User: What surface does this minibinder cover on its target, an ArsR/SmtB family transcription factor from Streptomyces?

Target: MKSEDQQARRAGELLPQPDVAEIDLVKVMHALGDSTRMHLFRTFAETGLQCDCSSERLGLSHLHKSTVSHHLRILRESGLTSTWAVGRNRYVELRRDDLESRFPGLVEVLLSSGTA

Starting binder: DEEDDEEDDEEDDEELRKWYKEVYRYLEKRIKELEEEYEENGGKDEDILEFIKVLEKVKEWLKKLLES

This is the structural model for those sequences.
């Protein structure tokens, strides 16, 4: 249930991320320059908060957990996502409001190109 | 006599425009690199084509911001 994930996040610790004003569009574009990270970006945009508890929920069951963690860290450090650590689990959410404030209309552009 | 406030506003806009132009140049370079990678892969990697399309749309988004 989504409400269980939201409650679990409240118990978590927010991992380091850039302030909104420090979000750098070049770093954002570099982070999205990988098909796996673009997939993750679209997934978070569609579903909201997600847990990395299962690679299957993220559509990444073909990758090692360390590879998934690496991708999630790059997204976090770029400013695209926020991550809360709860034990071994990571709860990840697109920083949609922050990105809209920093780059008005960009998220919509990024999402619209993936549809036909 | 007191145009300093307006001058400060113009400096902020100019720095923002420089930053957008830097990103635009980066995207042009990145698209060329991806087009070369696509040709090296035999012109069959749909993920590369999809990503090029995304970058082209971000370029257009930047262009509209610079024109406004």
């Amino acid at each position: 249930m989504k409400s269980e994930d939201q409650q679990a996040r409240r118990a978590g610790e927010l991992l380091p991320q850039p302030d909104v004003a420090e979000i750098d569009l070049v770093k954002v574009m570099h982070a999205l320059g990988d098909s796996t990270r673009m997939h993750l970006f679209r997934t978070f945009a569609e579903t909201g908060l997600q847990c990395d508890c299962s690679s299957e929920r993220l559509g990444l069951s073909h990758l090692h957990k360390s590879t998934v963690s690496h991708h999630l860290r790059i997204l976090r450090e770029s400013g695209l996502t926020s991550t809360w650590a709860v034990g071994r689990n990571r709860y990840v959410e697109l920083r949609r409001d922050d990105l809209e404030s920093r780059f008005p209309g960009l998220v919509e552009v990024l999402l619209s190109s993936g549809t036909a | 006599d007191e145009e300093d406030d307006e001058e400060d506003d113009e400096e902020d806009d100019e720095e923002l425009r420089k930053w957008y132009k830097e990103v635009y140049r980066y995207l042009e370079k990145r698209i060329k690199e991806l087009e070369e990678e696509y040709e090296e892969n035999g012109g069959k990697d749909e993920d590369i084509l999809e990503f090029i399309k995304v970058l082209e749309k971000v370029k257009e988004w930047l262009k509209k911001l610079l024109e406004s």

Model: Its two helices lie across a largely hydrophobic patch that includes the target's Leu25, Val26, Met29, Leu106 and Val109. All structures and binding outcomes here are computed predictions, with nothing measured experimentally.

User: How does a candidate with the binder replacements L27M, V58M and W61K fare?

Model: Binder Leu27 and Val58 touch target Met29, while Trp61 spreads across target Leu25, Phe103, Pro104, Leu106 and Val109. The predicted effect is negative, and no reliable pose emerges. Trading a broad ring for a charge may be costly, but the replacements cannot be separated.

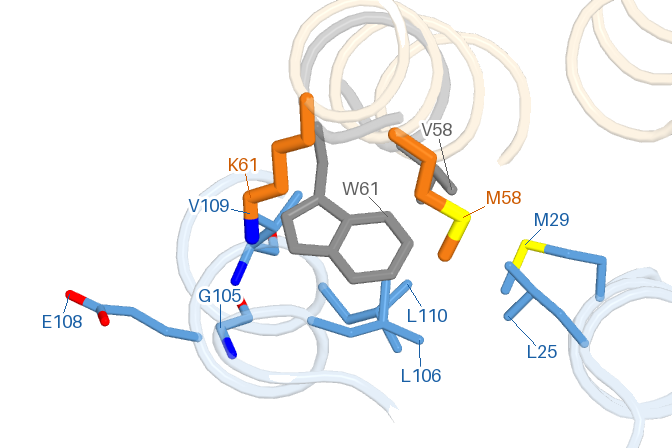
W61K and V58M overlaid on the earlier pose near target Met29 and Leu106, with old side chains gray, new ones orange and target residues blue. Each close-up shows one of several predicted models, with close polar atoms joined by dashes; the text counts only contacts that most of the models share.

User: What about E50R with V58P?

Model: Binder Glu50 forms a salt bridge with target Arg42, and Val58 meets target Met29 and Leu106. Predicted affinity is lower. The placement is uncertain, though charge repulsion and a proline-distorted helix are both plausible causes.

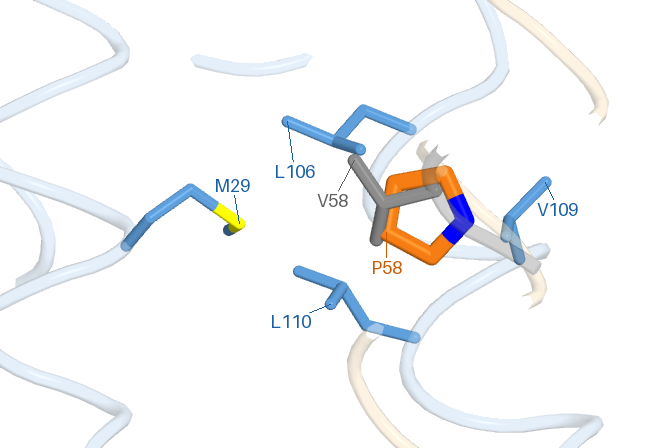
V58P overlaid on the earlier pose near target Met29 and Leu106.

User: And F51Q alone?

Model: Binder Phe51 rests against target Leu32 and Gly33. This replacement is expected to hurt. No dependable pose results, perhaps because flexible, polar glutamine lacks a flat ring to cover that surface.

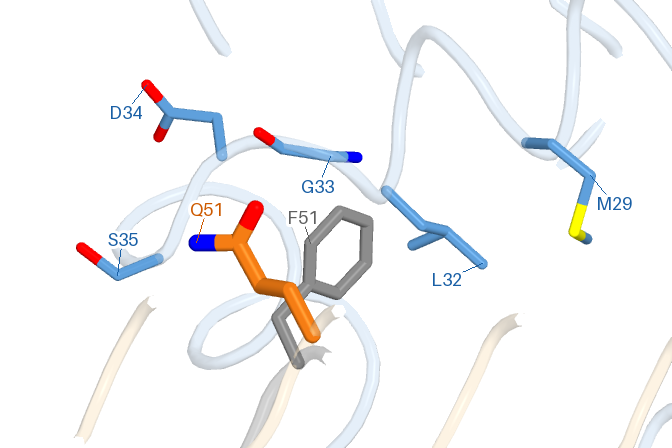
F51Q beside target Leu32 and Gly33.

User: What does Y26F do?

Model: Binder Tyr26 leans on target Val26. The candidate is predicted to bind more weakly. Only a hydroxyl is removed, and without a trustworthy pose the loss goes unexplained.

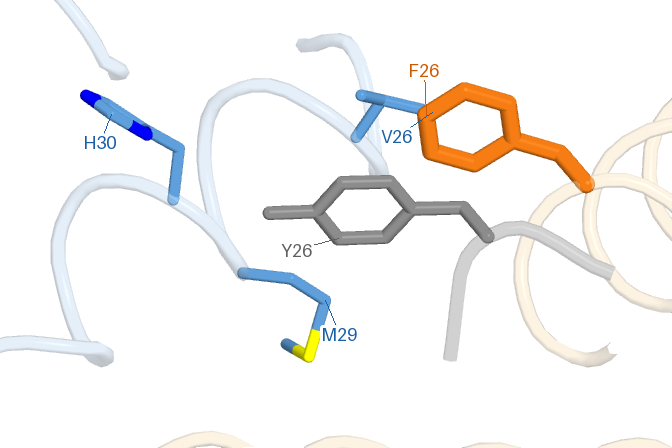
Y26F near target Val26, Met29 and His30.

User: How about L62N?

Model: Binder Leu62 touches target Leu25. This is a predicted loss, with the binding position unresolved. Polar asparagine probably makes a poor partner for leucine.

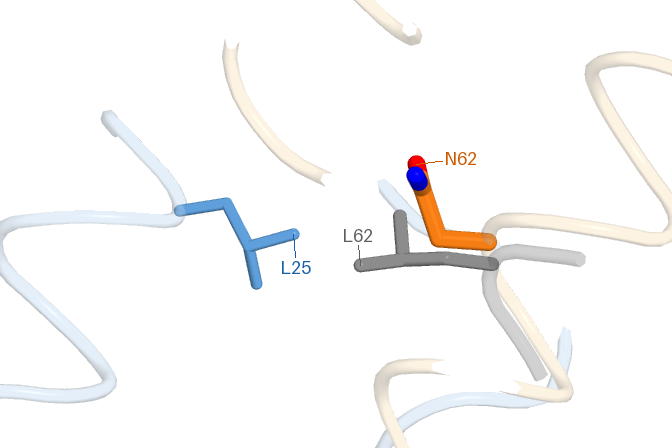
L62N beside target Leu25.

User: And V23M, K53H and W61G together?

Model: Binder Val23 contacts target Leu25 and Val26, Lys53 has no steady partner, and Trp61 covers the patch around target Leu106. Predicted affinity falls, and no clear pose remains. Glycine removes the ring and may loosen the helix, though its share is unknown.

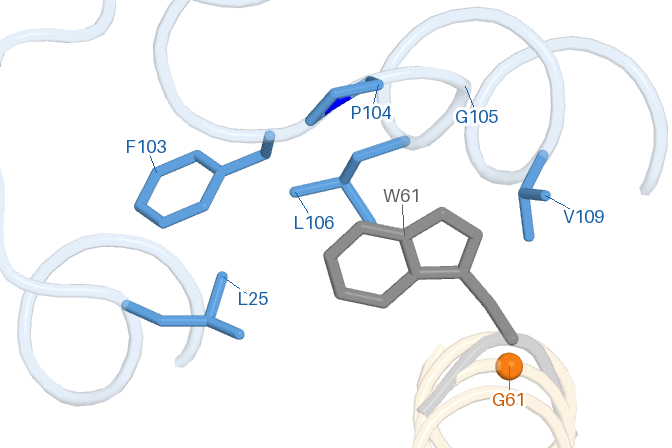
W61G overlaid on the earlier pose near target Phe103, Leu106 and Val109.

User: What happens with E50P, L55A and L62V?

Model: Binder Glu50 pairs with target Arg42, Leu55 grazes target Met29, and Leu62 meets target Leu25. The combination is expected to hurt, so the start remains the best design so far. The pose is uncertain; a proline and two smaller hydrophobic side chains could destabilize the second helix.

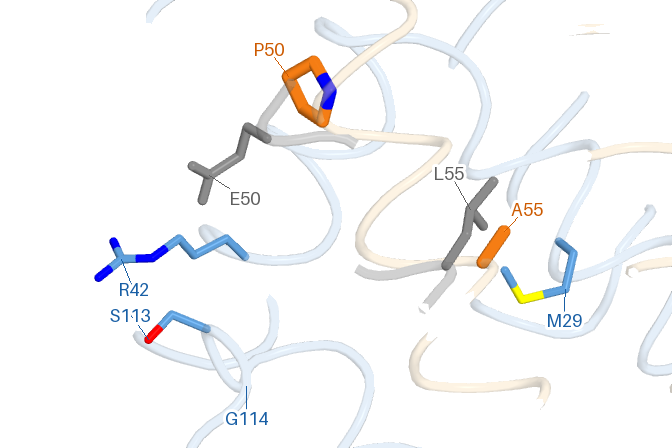
E50P and L55A with target Met29 and Arg42.

User: What about K57R?

Model: Binder Lys57 lies against target Ser113. This is a predicted gain, and it is carried forward. Arg57 contacts and hydrogen-bonds to target Ser112, suggesting that its longer reach and additional donors suit this polar edge.

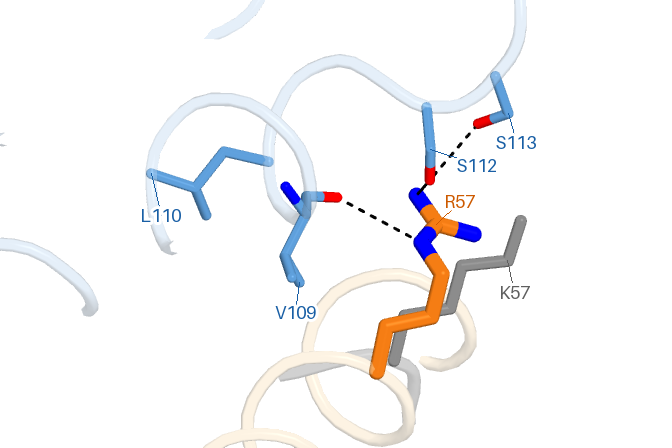
K57R near target Ser112 and Ser113.

User: And adding D8M and W19Q?

Model: Binder Asp8 sits in a loop without steady target contact, while Trp19 touches target Leu25 and Phe103. The candidate is predicted to bind far more tightly and becomes the best design so far.

Met8 finds no partner, and Gln19 only brushes target Asp24, Leu25 and Val26. However, binder Tyr20, Glu22 and Val23 gain contacts with target Leu25, Val26 and Met29, respectively, while some others disappear, including binder Arg57's bond to target Ser112. Removing the bulky tryptophan may let the first helix settle differently, although neither replacement is tested alone.

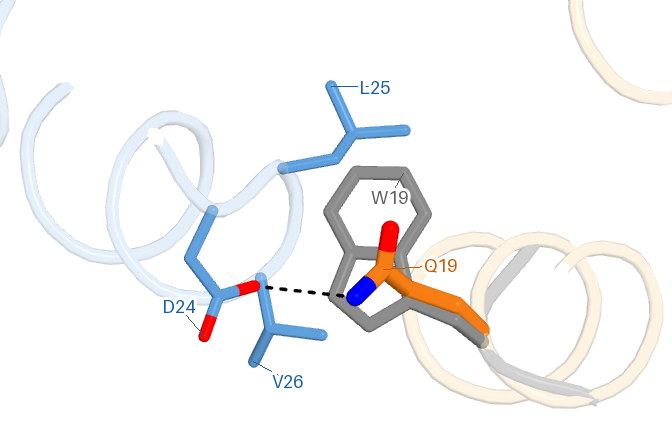
W19Q near target Asp24, Leu25 and Val26, with the old binder overlaid on the new pose.

User: How does V58W compare with that?

Model: Binder Val58 now sits against target Met29 and Leu110. The predicted loss is large, so valine stays. Tryptophan also reaches target Val28, Leu32 and Leu106, but its bulk may disturb the surrounding fit. More contact need not mean better packing.

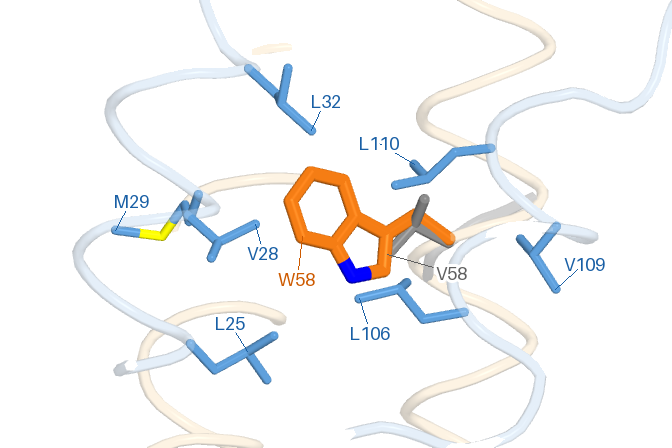
V58W among target Val28, Met29, Leu32, Leu106 and Leu110.

User: What about F51H with V54I?

Model: Binder Phe51 covers target Gly33, Asp34, Ser35 and Met38, and Val54 touches target Met38 and Leu110. Predicted affinity is about the same, and the pair is not kept. His51 retains the ring's contacts and hydrogen-bonds to the backbone of target Leu32, while Ile54 adds target Arg42. Gains and losses elsewhere may cancel out.

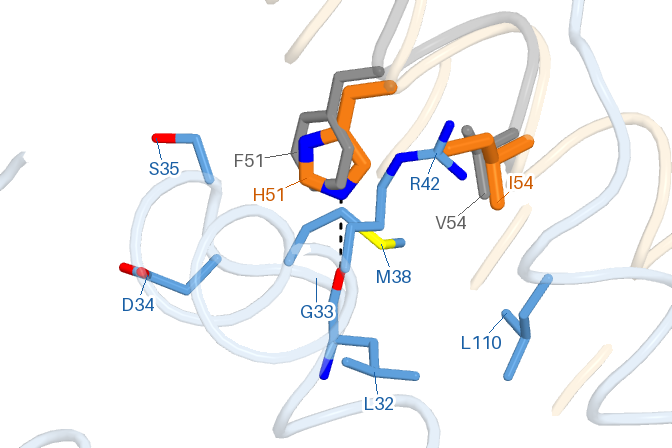
F51H and V54I near target Leu32, Met38 and Arg42.

User: And V23A, E50H and V54I?

Model: Binder Val23 touches target Leu25, Val26 and Met29; Glu50 skims target Arg42; and Val54 meets target Met38 and Leu110. The predicted effect is positive, and all three are kept.

Ala23 retains target Leu25 and Met29, His50 remains marginal, and Ile54 lies against target Met38 and Arg42. Binder Leu16 now reaches target Phe103, and binder Gln19 hydrogen-bonds to the backbone of target Leu25. The smaller alanine may let the first helix approach more closely, but the credit belongs to the set.

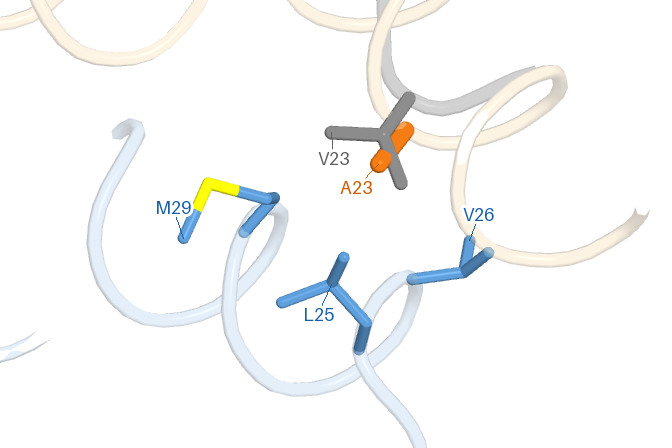
V23A beside target Leu25, Val26 and Met29.

User: What does F51H do alone in this design?

Model: Binder Phe51 still covers target Gly33 through Ser35, plus Met38. The predicted effect is neutral, so phenylalanine stays. Histidine again preserves those contacts and bonds to the backbone of target Leu32. Given glutamine's earlier result, a flat ring may be what matters.

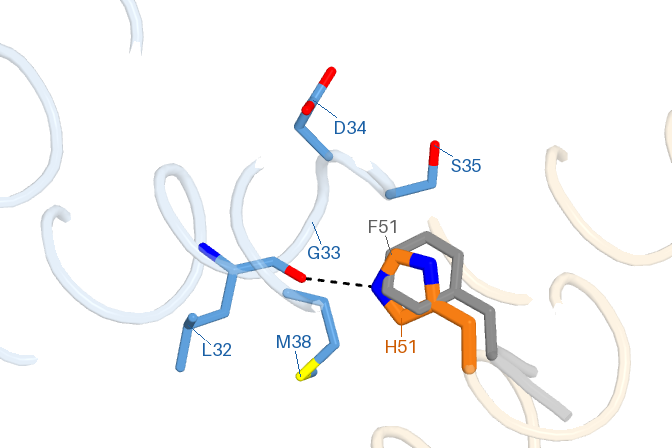
F51H near target Leu32, Gly33 and Met38.

User: And K63L?

Model: Binder Lys63 has no stable target contact. Predicted binding hardly changes, and the replacement is dropped. Leucine finds no partner either, which probably explains it.

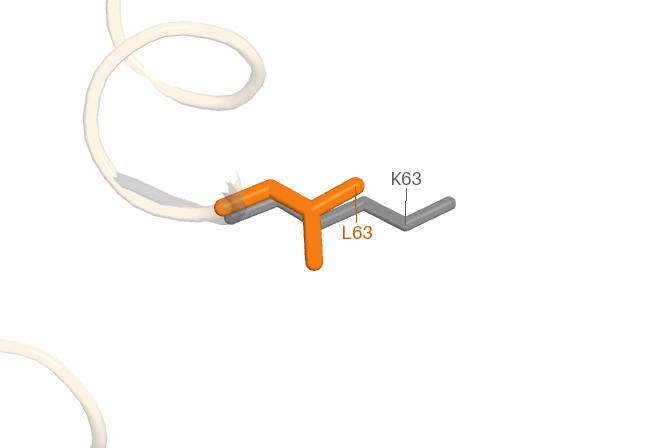
K63L, with no target residue close enough to draw.

User: How about E2S and D4F?

Model: Both binder residues lie in a loop without lasting target contact. Predicted affinity stays level, so neither replacement is retained. The new side chains likewise appear to remain outside the interface.

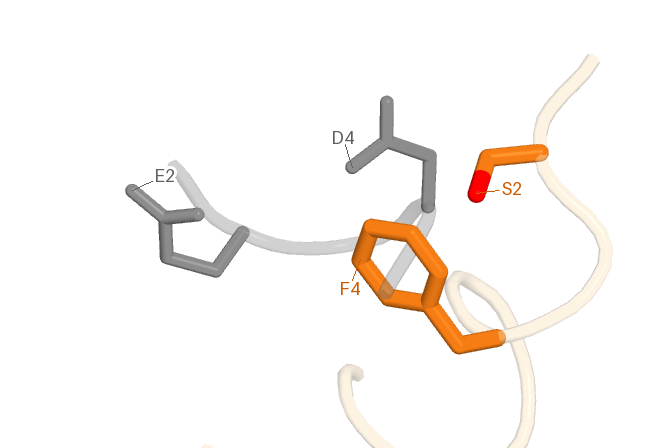
E2S and D4F, with the old binder overlaid on the new pose and no target residue nearby.

User: What about the reversals H50E and R57K?

Model: Binder His50 grazes target Arg42, and Arg57 lightly touches target Val109, Ser113 and Gly114. Little change is predicted, so histidine and arginine stay. Glu50 has no steady partner, while Lys57 hydrogen-bonds to the backbone of target Ser113. Arginine's earlier advantage may not extend to this rearranged interface.

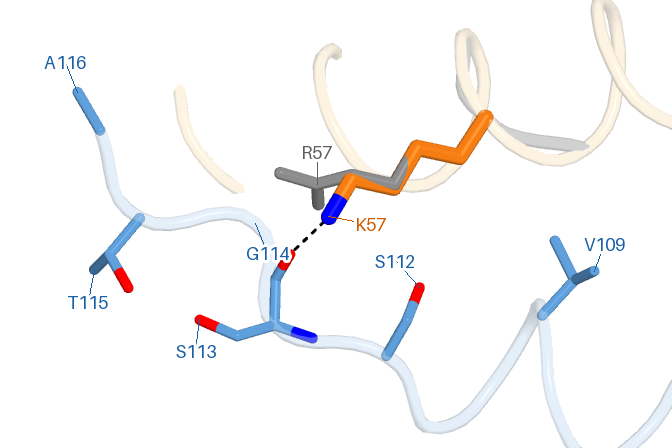
R57K near target Val109, Ser113 and Gly114.

User: And E22M with W61N?

Model: Binder Glu22 contacts target Val26, and Trp61 covers target Gly105, Leu106 and Val109. The candidate is predicted to bind more weakly and is set aside. Met22 keeps the same partner, whereas Asn61 retains only target Val109 and adds a hydrogen bond to target Ser112. Lost ring coverage is the likelier cause, though it is not isolated.

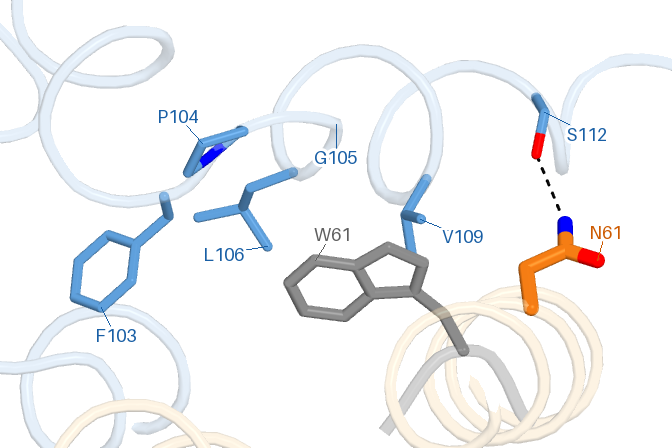
W61N near target Leu106, Val109 and Ser112.

User: What does D13K do?

Model: Binder Asp13, in the first helix, makes no consistent target contact. Predicted affinity is essentially unchanged, and aspartate stays. Lysine makes none either, suggesting that charge matters little here.

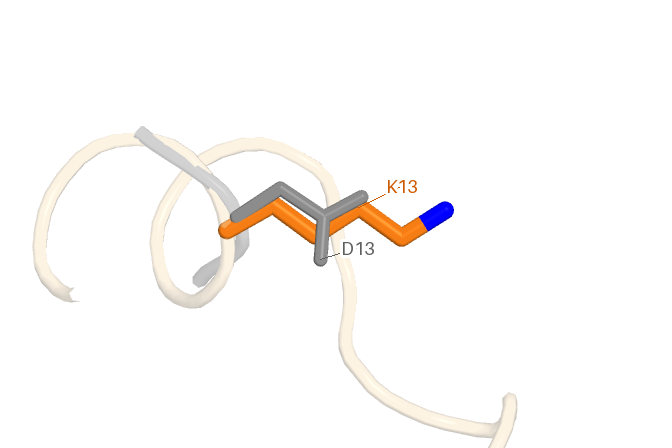
D13K, with no target residue close enough to draw.

User: Which design comes out best overall?

Model: The one carrying D8M, W19Q, V23A, E50H, V54I and K57R, whose predicted affinity is far higher than the starting binder's.

Final binder: DEEDDEEMDEEDDEELRKQYKEAYRYLEKRIKELEEEYEENGGKDEDILHFIKILERVKEWLKKLLES

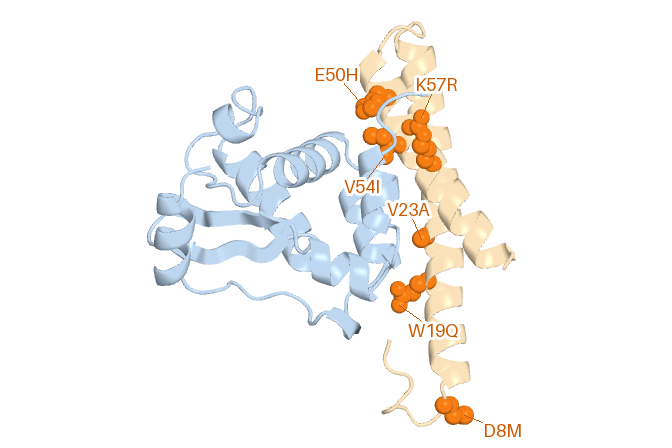
The final complex, with the target pale blue, the binder pale orange and side chains that differ from the start as orange spheres.

User: So what does this target want from a binder?

Model: The predictions favor hydrophobic packing with carefully sized side chains. On the binder's first helix, Tyr20, a small Ala23, Tyr26 and Leu27 cover target Leu25 and Met29, while binder Gln19 and Arg30 hydrogen-bond to the target backbone. The support for Gln19 and Ala23 comes from combined replacements.

On the second helix, they favor a flat ring at 51 over target Gly33, a branched hydrophobic residue at 54 against target Met38, compact valine at 58 beside target Met29, and probably tryptophan at 61 over target Leu106 and Val109. They argue against tryptophan at 58, glutamine at 51, phenylalanine at 26 and asparagine at 62, and, less directly, against proline or glycine within the second helix.